# A nanobody against a DUF2922 domain-containing protein

The target is a DUF2922 domain-containing protein: MPTTKTLRLTFVTSDNKKASINVPEAAGDLEEVQVRDAMDKIANANVFERKGVDLYTKAQSAQYIERTTTSVFNDSKSM

The starting nanobody, numbered sequentially, is: QVQLQESGGGLVQPGGSLRLSCAASGTFLSLLFMGWYRQAPGKERELVASILLVDITHYAESVEGRFTISRDNVKNTLYLQMNSLKPEDTAMYYCRDNISESWGQGTQVTVSS

Predicted complex (target, then binder):
């Protein structure tokens, strides 16, 4: 069973800043070409804007993010 | 492979409402970028609404304020709530996964008195 992770897609905005999309539970084994293709399709559509700024104009980066939580104590299991 | 199946079309009077559903299955990027399109007889297919994840949306000017795109992540189902329907909304409505470029077979919406 493939491991899932959060995949963060970062784009350049029309005012030359950064905007990211966090895709939860993404397949953990996506190849660069698959991710670039998806980002290019979002950018080429160019339909998403906020307050006059186009958010997803050009793909900049993509990274997997994993979170590990290690319990130090947990009193909720009073046994 | 992405598979899409629309439902919920039908005949409705002007001013009425319909809710379209698109049952989706796929493995690439979990249906990140979806859309609804429509095609009236003799016309080209046109974008109606797009959604990125669950809350980043875009609407064609002709439907803004009347239609709402949404999705249910648990059911992998895309919706189009259509209110205040007009005869010019009559068309075959298609669900599309914009990443895989897959289309459903369409569901007919007819708005007529």
């Amino acid at each position: 069973m493939p491991t899932t992770k959060t995949l963060r897609l970062t784009f350049v905005t029309s005012d030359n800043k950064k905007a990211s999309i966090n895709v939860p539970e993404a397949a953990g084994d996506l190849e660069e070409v698959q991710v670039r293709d998806a980002m290019d399709k979002i950018a080429n559509a160019n339909v998403f804007e906020r307050k006059g700024v186009d958010l997803y104009t050009k793909a900049q980066s993509a990274q997997y993010i994993e979170r590990t939580t290690t319990s130090v104590f947990n009193d909720s299991k009073s046994m | 492979q992405v598979q899409l199946q629309e439902s919920g079309g039908g005949l409705v009077q002007p001013g009425g409402s319909l809710r379209l559903s698109c049952a989706a299955s796929g493995t690439f990027l979990s249906l990140l970028f979806m859309g609804w399109y429509r095609q009236a007889p003799g016309k080209e297919r046109e974008l109606v609404a797009s959604i990125l994840l669950v809350d980043i949306t875009h609407y064609a000017e002709s439907v803004e304020g009347r239609f709402t795109i949404s999705r249910d992540n648990v059911k992998n189902t895309l919706y189009l709530q259509m209110n205040s329907l007009k005869p010019e909304d009559t068309a075959m409505y298609y669900c599309r996964d914009n990443i895989s470029e897959s289309w459903g077979q369409g569901t007919q919406v007819t708005v007529s008195s």

All structures and effects on binding described here are computed predictions, not measurements.

## The contacts around target I42 and F48

When F33A and I99V are introduced into the starting nanobody, the initial template, predicted binding declines sharply. Binder F33 lies against target I42, A45 and F48, while binder I99 touches A38 and hydrogen-bonds to K41 through its backbone. Both changes remove nonpolar surface, and the variant has no reliable pose that could separate their effects.

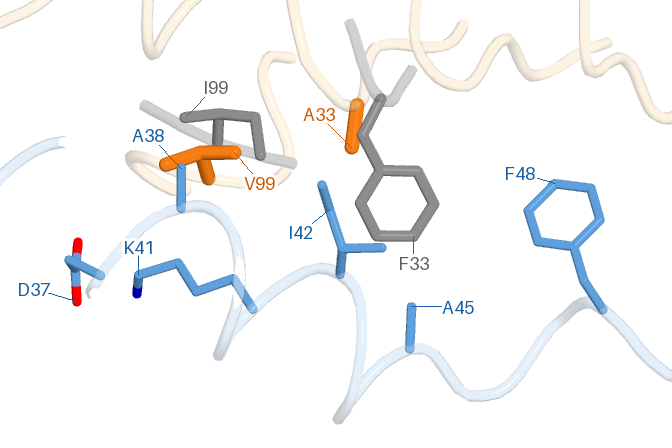
I99V and F33A near target A38, K41, I42 and F48, with old side chains gray, new ones orange and target residues blue. Throughout, dashed lines are the polar contacts of just the one model drawn; the description keeps to bonds found in a majority of the models.

For the F33V, L52Y, T57K variant, the interface is predicted to bind far worse, and its placement is uncertain. Binder L52 sits among target I21, I42, F48 and Y56, where tyrosine may be too bulky or polar. However, the ring at binder position 33 goes too, and a charge replaces T57, which only grazes target F48.

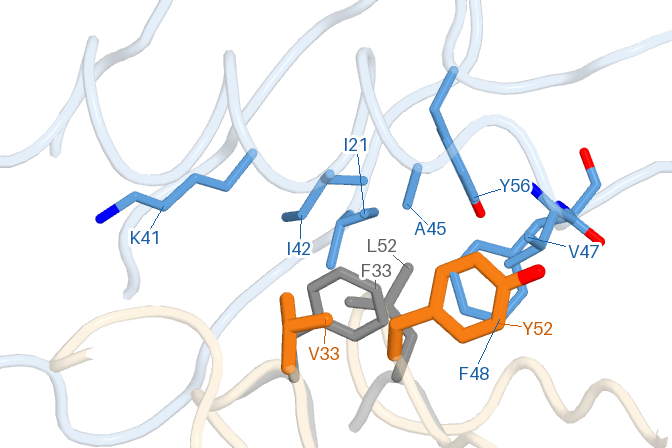
L52Y and F33V, overlaid on the template's pose, near target I21, I42, F48 and Y56.

In terms of binding the target, L29R, L32R, L52W and N98M presumably make the binder far inferior to the template. No credible pose emerges. Binder L29 touches target L30, and L32 touches V23 and I42, so both arginines bring charge to nonpolar contacts. Tryptophan may also crowd the site of binder L52.

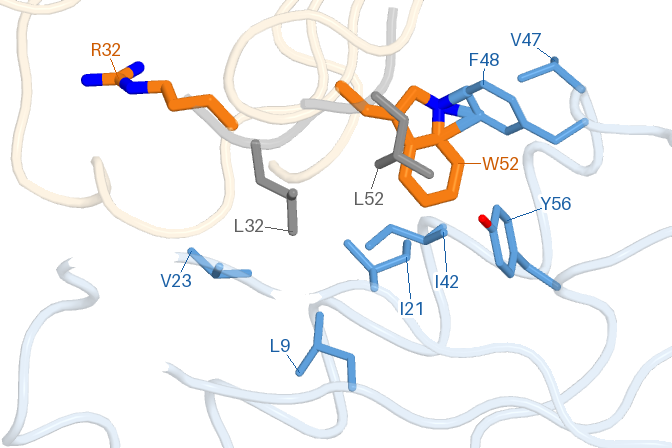
L52W and L32R near target I21, V23, I42 and F48.

Combining F28Y, F33Y and E101K draws a strongly detrimental prediction, again without a dependable pose. Hydroxyls are added to binder F28, beside target L30 and Q34, and to F33, in its hydrophobic patch. E101K puts a positive charge next to target K41, where repulsion is plausible.

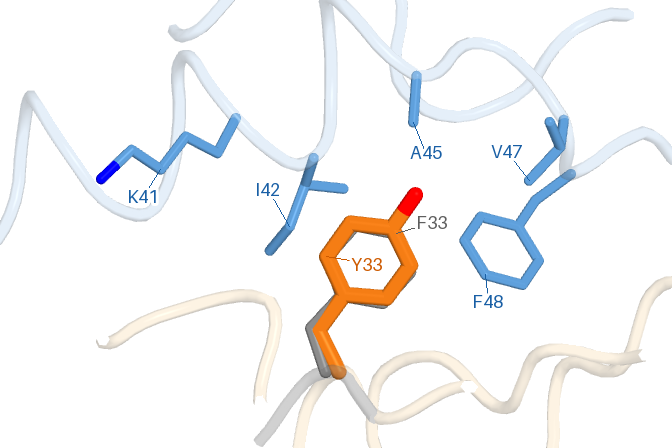
F33Y, overlaid on the template's pose, near target I42, A45 and F48.

## The patch at target L7 and L30, and the loop at V47

When L29W, V54T, H58N and N98F are introduced, predicted binding improves, and this design becomes the template. Where binder L29 reaches only target L30, the broad indole of W29 covers L7, L30, V35 and A38. Binder T54 adds contact with target I21 and a hydrogen bond to Y56. N58 still touches target V47 but loses the histidine's backbone hydrogen bond and F48 contact, while F98 merely brushes K41. The extra nonpolar coverage is a likely contributor, though no change is tested alone.

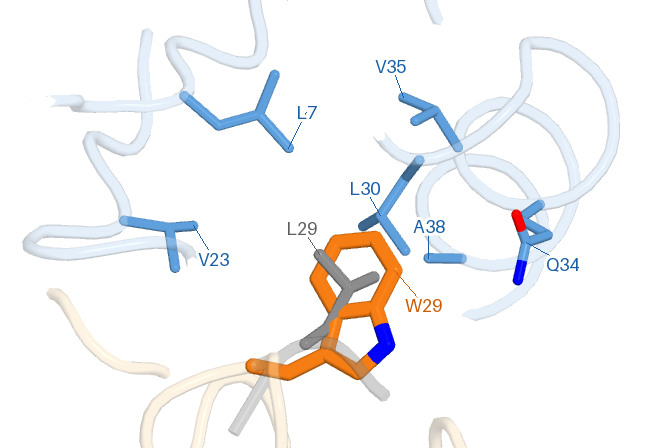
L29W near target L7, L30, V35 and A38.

For the F28Y, F33E, N58Q, F98S variant, the modelled interface binds far worse and has no trustworthy pose. The clearest suspect is binder E33, which offers a carboxylate to nonpolar target I42, A45 and F48. The other changes alter lighter contacts with target A27, V47 and K41.

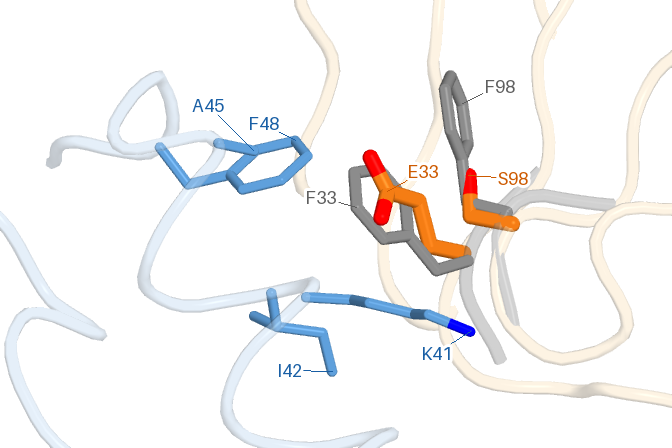
F33E and F98S, overlaid on the template's pose, near target K41, I42, A45 and F48.

## The strand at target I21 and V23

In terms of binding, L32I, I56N and I99V presumably leave the binder far inferior to the template. Binder L32 bridges target I21 and I42, whereas I32 touches only V23. Binder N56 keeps target F48 but loses Y56, and V99 retains the isoleucine's contacts. Binder S30 also loses its hydrogen bond to the backbone of target P24, suggesting that CDR1 shifts.

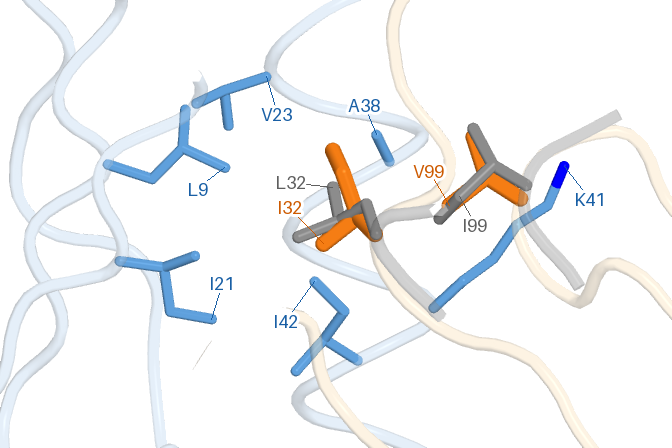
L32I and I99V near target I21, V23, A38 and I42.

Pairing L32I with M34L is predicted to be detrimental. Binder I32 again trades target I21 and I42 for V23, and F28 leaves target A27. Binder residue 34 has no steady target contact as either methionine or leucine. Branching nearer the backbone may keep I32 from bridging strand and helix in this template.

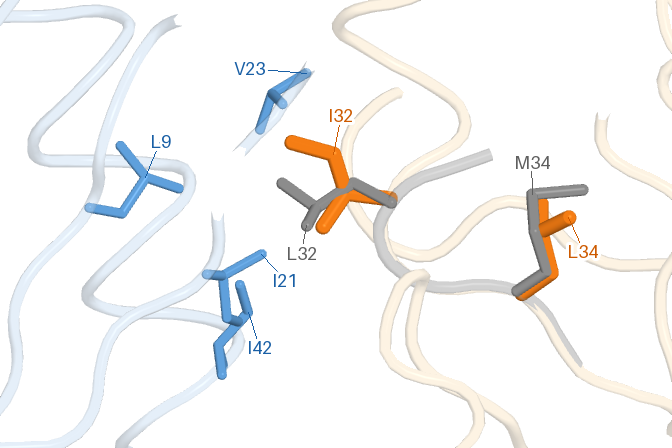
L32I and M34L, with target L9, I21, V23 and I42.

When L32I and I99V are introduced with binder I56 intact, predicted binding still declines steeply, so the earlier fall does not require I56N. Binder I32 makes the same trade, and S30 loses its bond to target P24. V99 keeps target A38 and K41, so its contacts do not explain why this pair fares worse than the previous one.

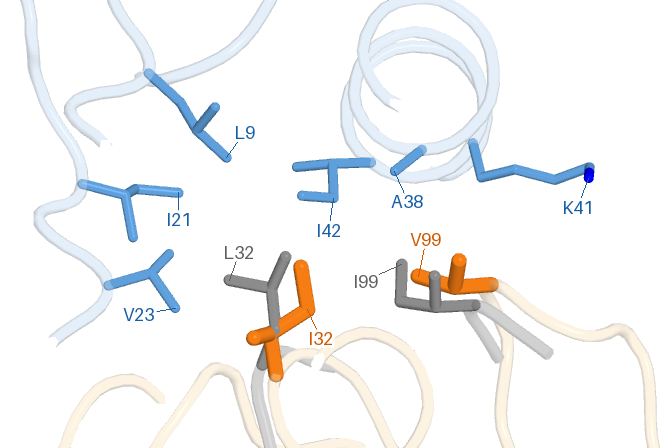
L32I and I99V beside target I21, V23, A38 and K41.

For the L53V, I99V variant, the interface is expected to bind worse. Binder L53 spans target I21 and V23, but the shorter valine reaches only V23. Binder L32 also loses target I21, although L52 picks it up, and V99 keeps the old contacts. With gains and losses mixed, the cause remains unclear.

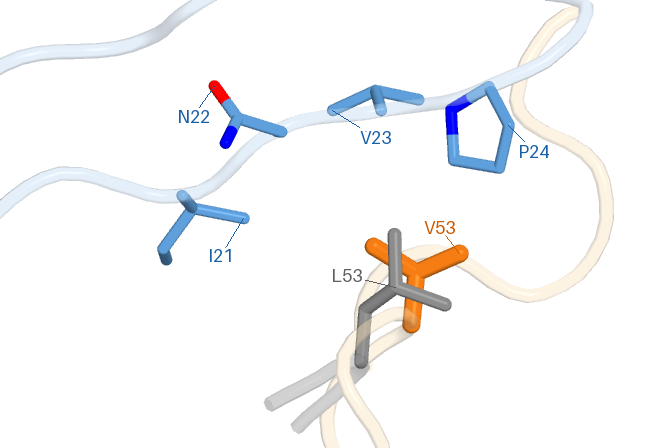
L53V near target I21, V23 and P24.

## The target's V47 loop and neighboring helix

In terms of binding, T54Y, N58H and F98N presumably put the binder on par with the template, which is retained. Binder Y54 exchanges target I21 and Y56 for P24, H58 regains target F48 and the bond to the V47 backbone, and N98 hardly engages K41. Of the four changes adopted earlier, only W29 remains, now also reaching target L9 and V23. This suggests that the tryptophan supplies much of their benefit.

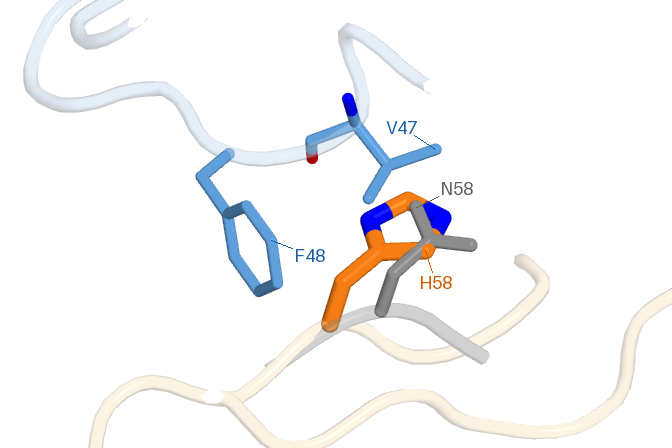
N58H near target V47 and F48.

The verdict computed for F33A with I99L is beneficial, and this design becomes the template. Binder A33 gives up the ring's contacts and only grazes target I42. L99 loses the backbone bond to target K41 but touches both A38 and I42. Binder S50 gains a hydrogen bond to the backbone of target V47, and framework L47 now meets that valine too. Removing the ring may let these surfaces settle closer. F33A fares badly in the first design, so its effect seems to depend on its neighbors.

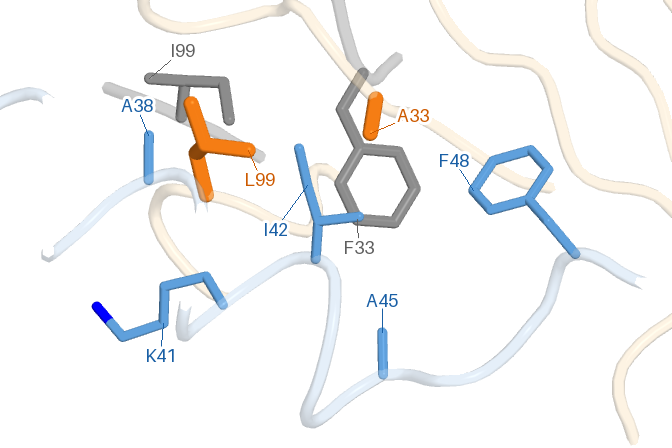
I99L and F33A near target A38, I42, A45 and F48.

When S50D, L52I and L99F are introduced, predicted binding declines sharply and no convincing pose remains. Aspartate at binder position 50 would normally be unable to donate a side-chain hydrogen bond, and puts charge beside target V47 and F48. Binder I52 reshapes the contact with target I21, F48 and Y56, and F99 may be too large against A38 and I42.

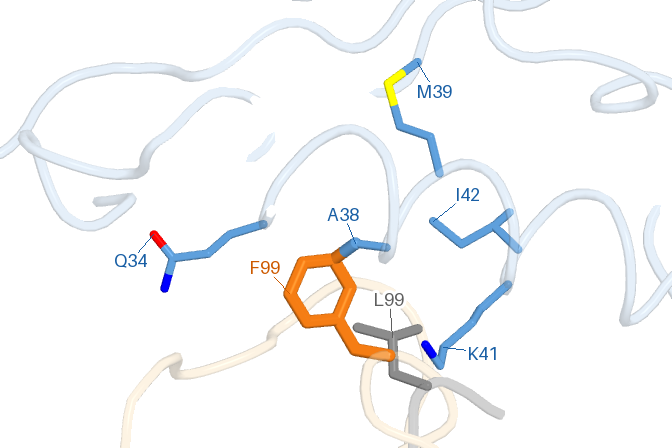
L99F near target A38, K41 and I42.

## The hydrophobic surface between strand and helix

For the L32I, M34L, L99V variant, the interface is predicted to bind better, making it the new template. Binder L32 touches only target V23 in the preceding template, while I32 reaches I21, V23 and I42. V99 keeps target A38 and I42, L34 still makes no steady contact, and binder L53 loses target I21. These same residues appear in poorer designs that retain binder F33, so alanine there may give I32 room to bridge strand and helix.

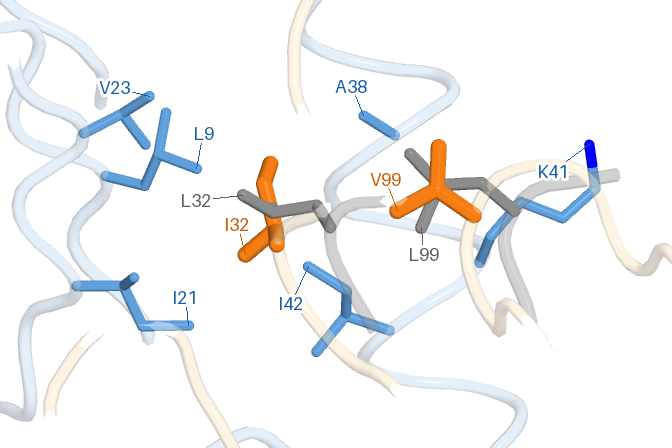
L32I and L99V near target I21, V23, A38 and I42.

In terms of binding, W29K, A33Y and F98D presumably make the binder far inferior to the template. Binder W29 covers target L7, L30 and A38, and F98 now rests on A45 and V47, so two aromatic contacts give way to charges. Tyrosine also restores bulk beside target F48. Without a reliable pose, the loss cannot be apportioned.

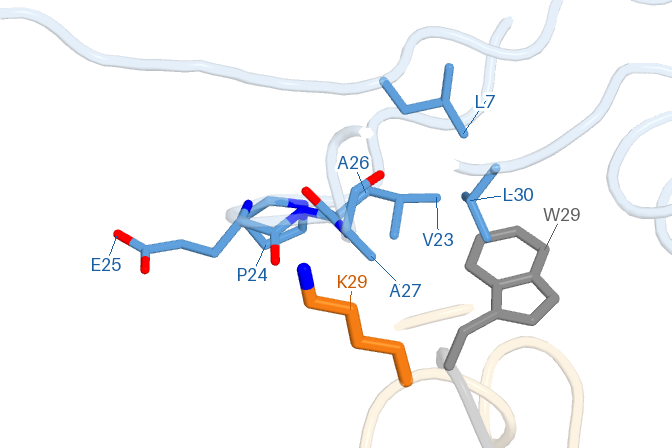
W29K, overlaid on the template's pose, near target L7, V23 and L30.

Together, I32V, L52V and E101Q are predicted to be strongly detrimental, leaving the pose unresolved. The valines shorten two binder side chains that jointly cover target I21, V23, I42, F48 and Y56, probably leaving gaps. Glutamine removes the negative charge beside target K41.

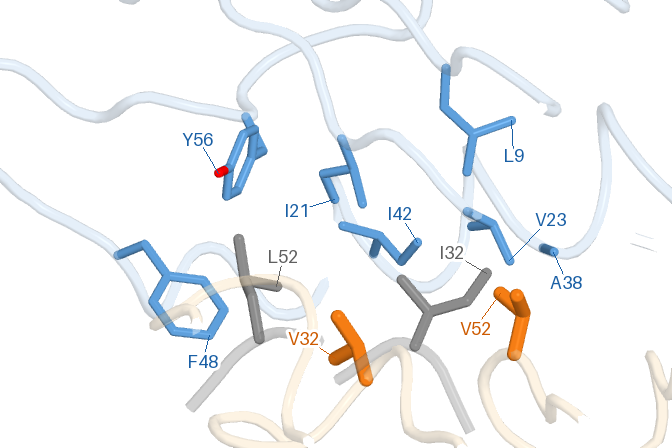
I32V and L52V near target I21, V23, I42, F48 and Y56.

## What the target asks of a binder

The best design carries L29W, L32I, F33A, M34L, V54T, H58N, N98F and I99V, and is predicted to bind far better than the starting nanobody, with a confidently modelled interface: QVQLQESGGGLVQPGGSLRLSCAASGTFWSLIALGWYRQAPGKERELVASILLTDITNYAESVEGRFTISRDNVKNTLYLQMNSLKPEDTAMYYCRDFVSESWGQGTQVTVSS

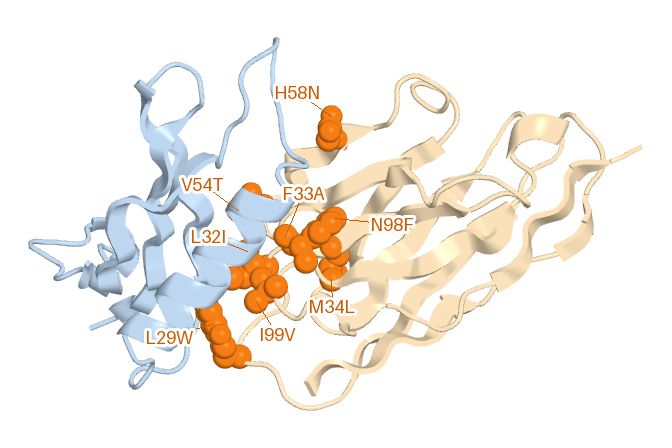
The whole final complex, with the target pale blue, the binder pale orange and side chains that differ from the start as orange spheres.

The predictions favor closely fitted hydrophobic coverage. On the binder, that means a large aromatic at 29 for target L7, L30 and A38, isoleucine at 32 for I21, V23 and I42, and leucines at 52 and 53 for I21, F48, Y56 and V23. A modest aliphatic residue at 99 covers target A38 and I42. Alanine suits binder position 33 in this setting, where F98 meets target A45 and V47. Polar contacts are few: binder S50 and N58 hydrogen-bond to the backbone of target V47, and E101 lies beside K41.

The predictions argue against charges at binder positions 29, 32, 33 and 50, replacing L52, an aromatic at 99 and losing the acid at 101, although each warning comes from combined changes. Positions 32, 33 and 99 are best chosen together, since a side chain disfavored in one template can be favored in another.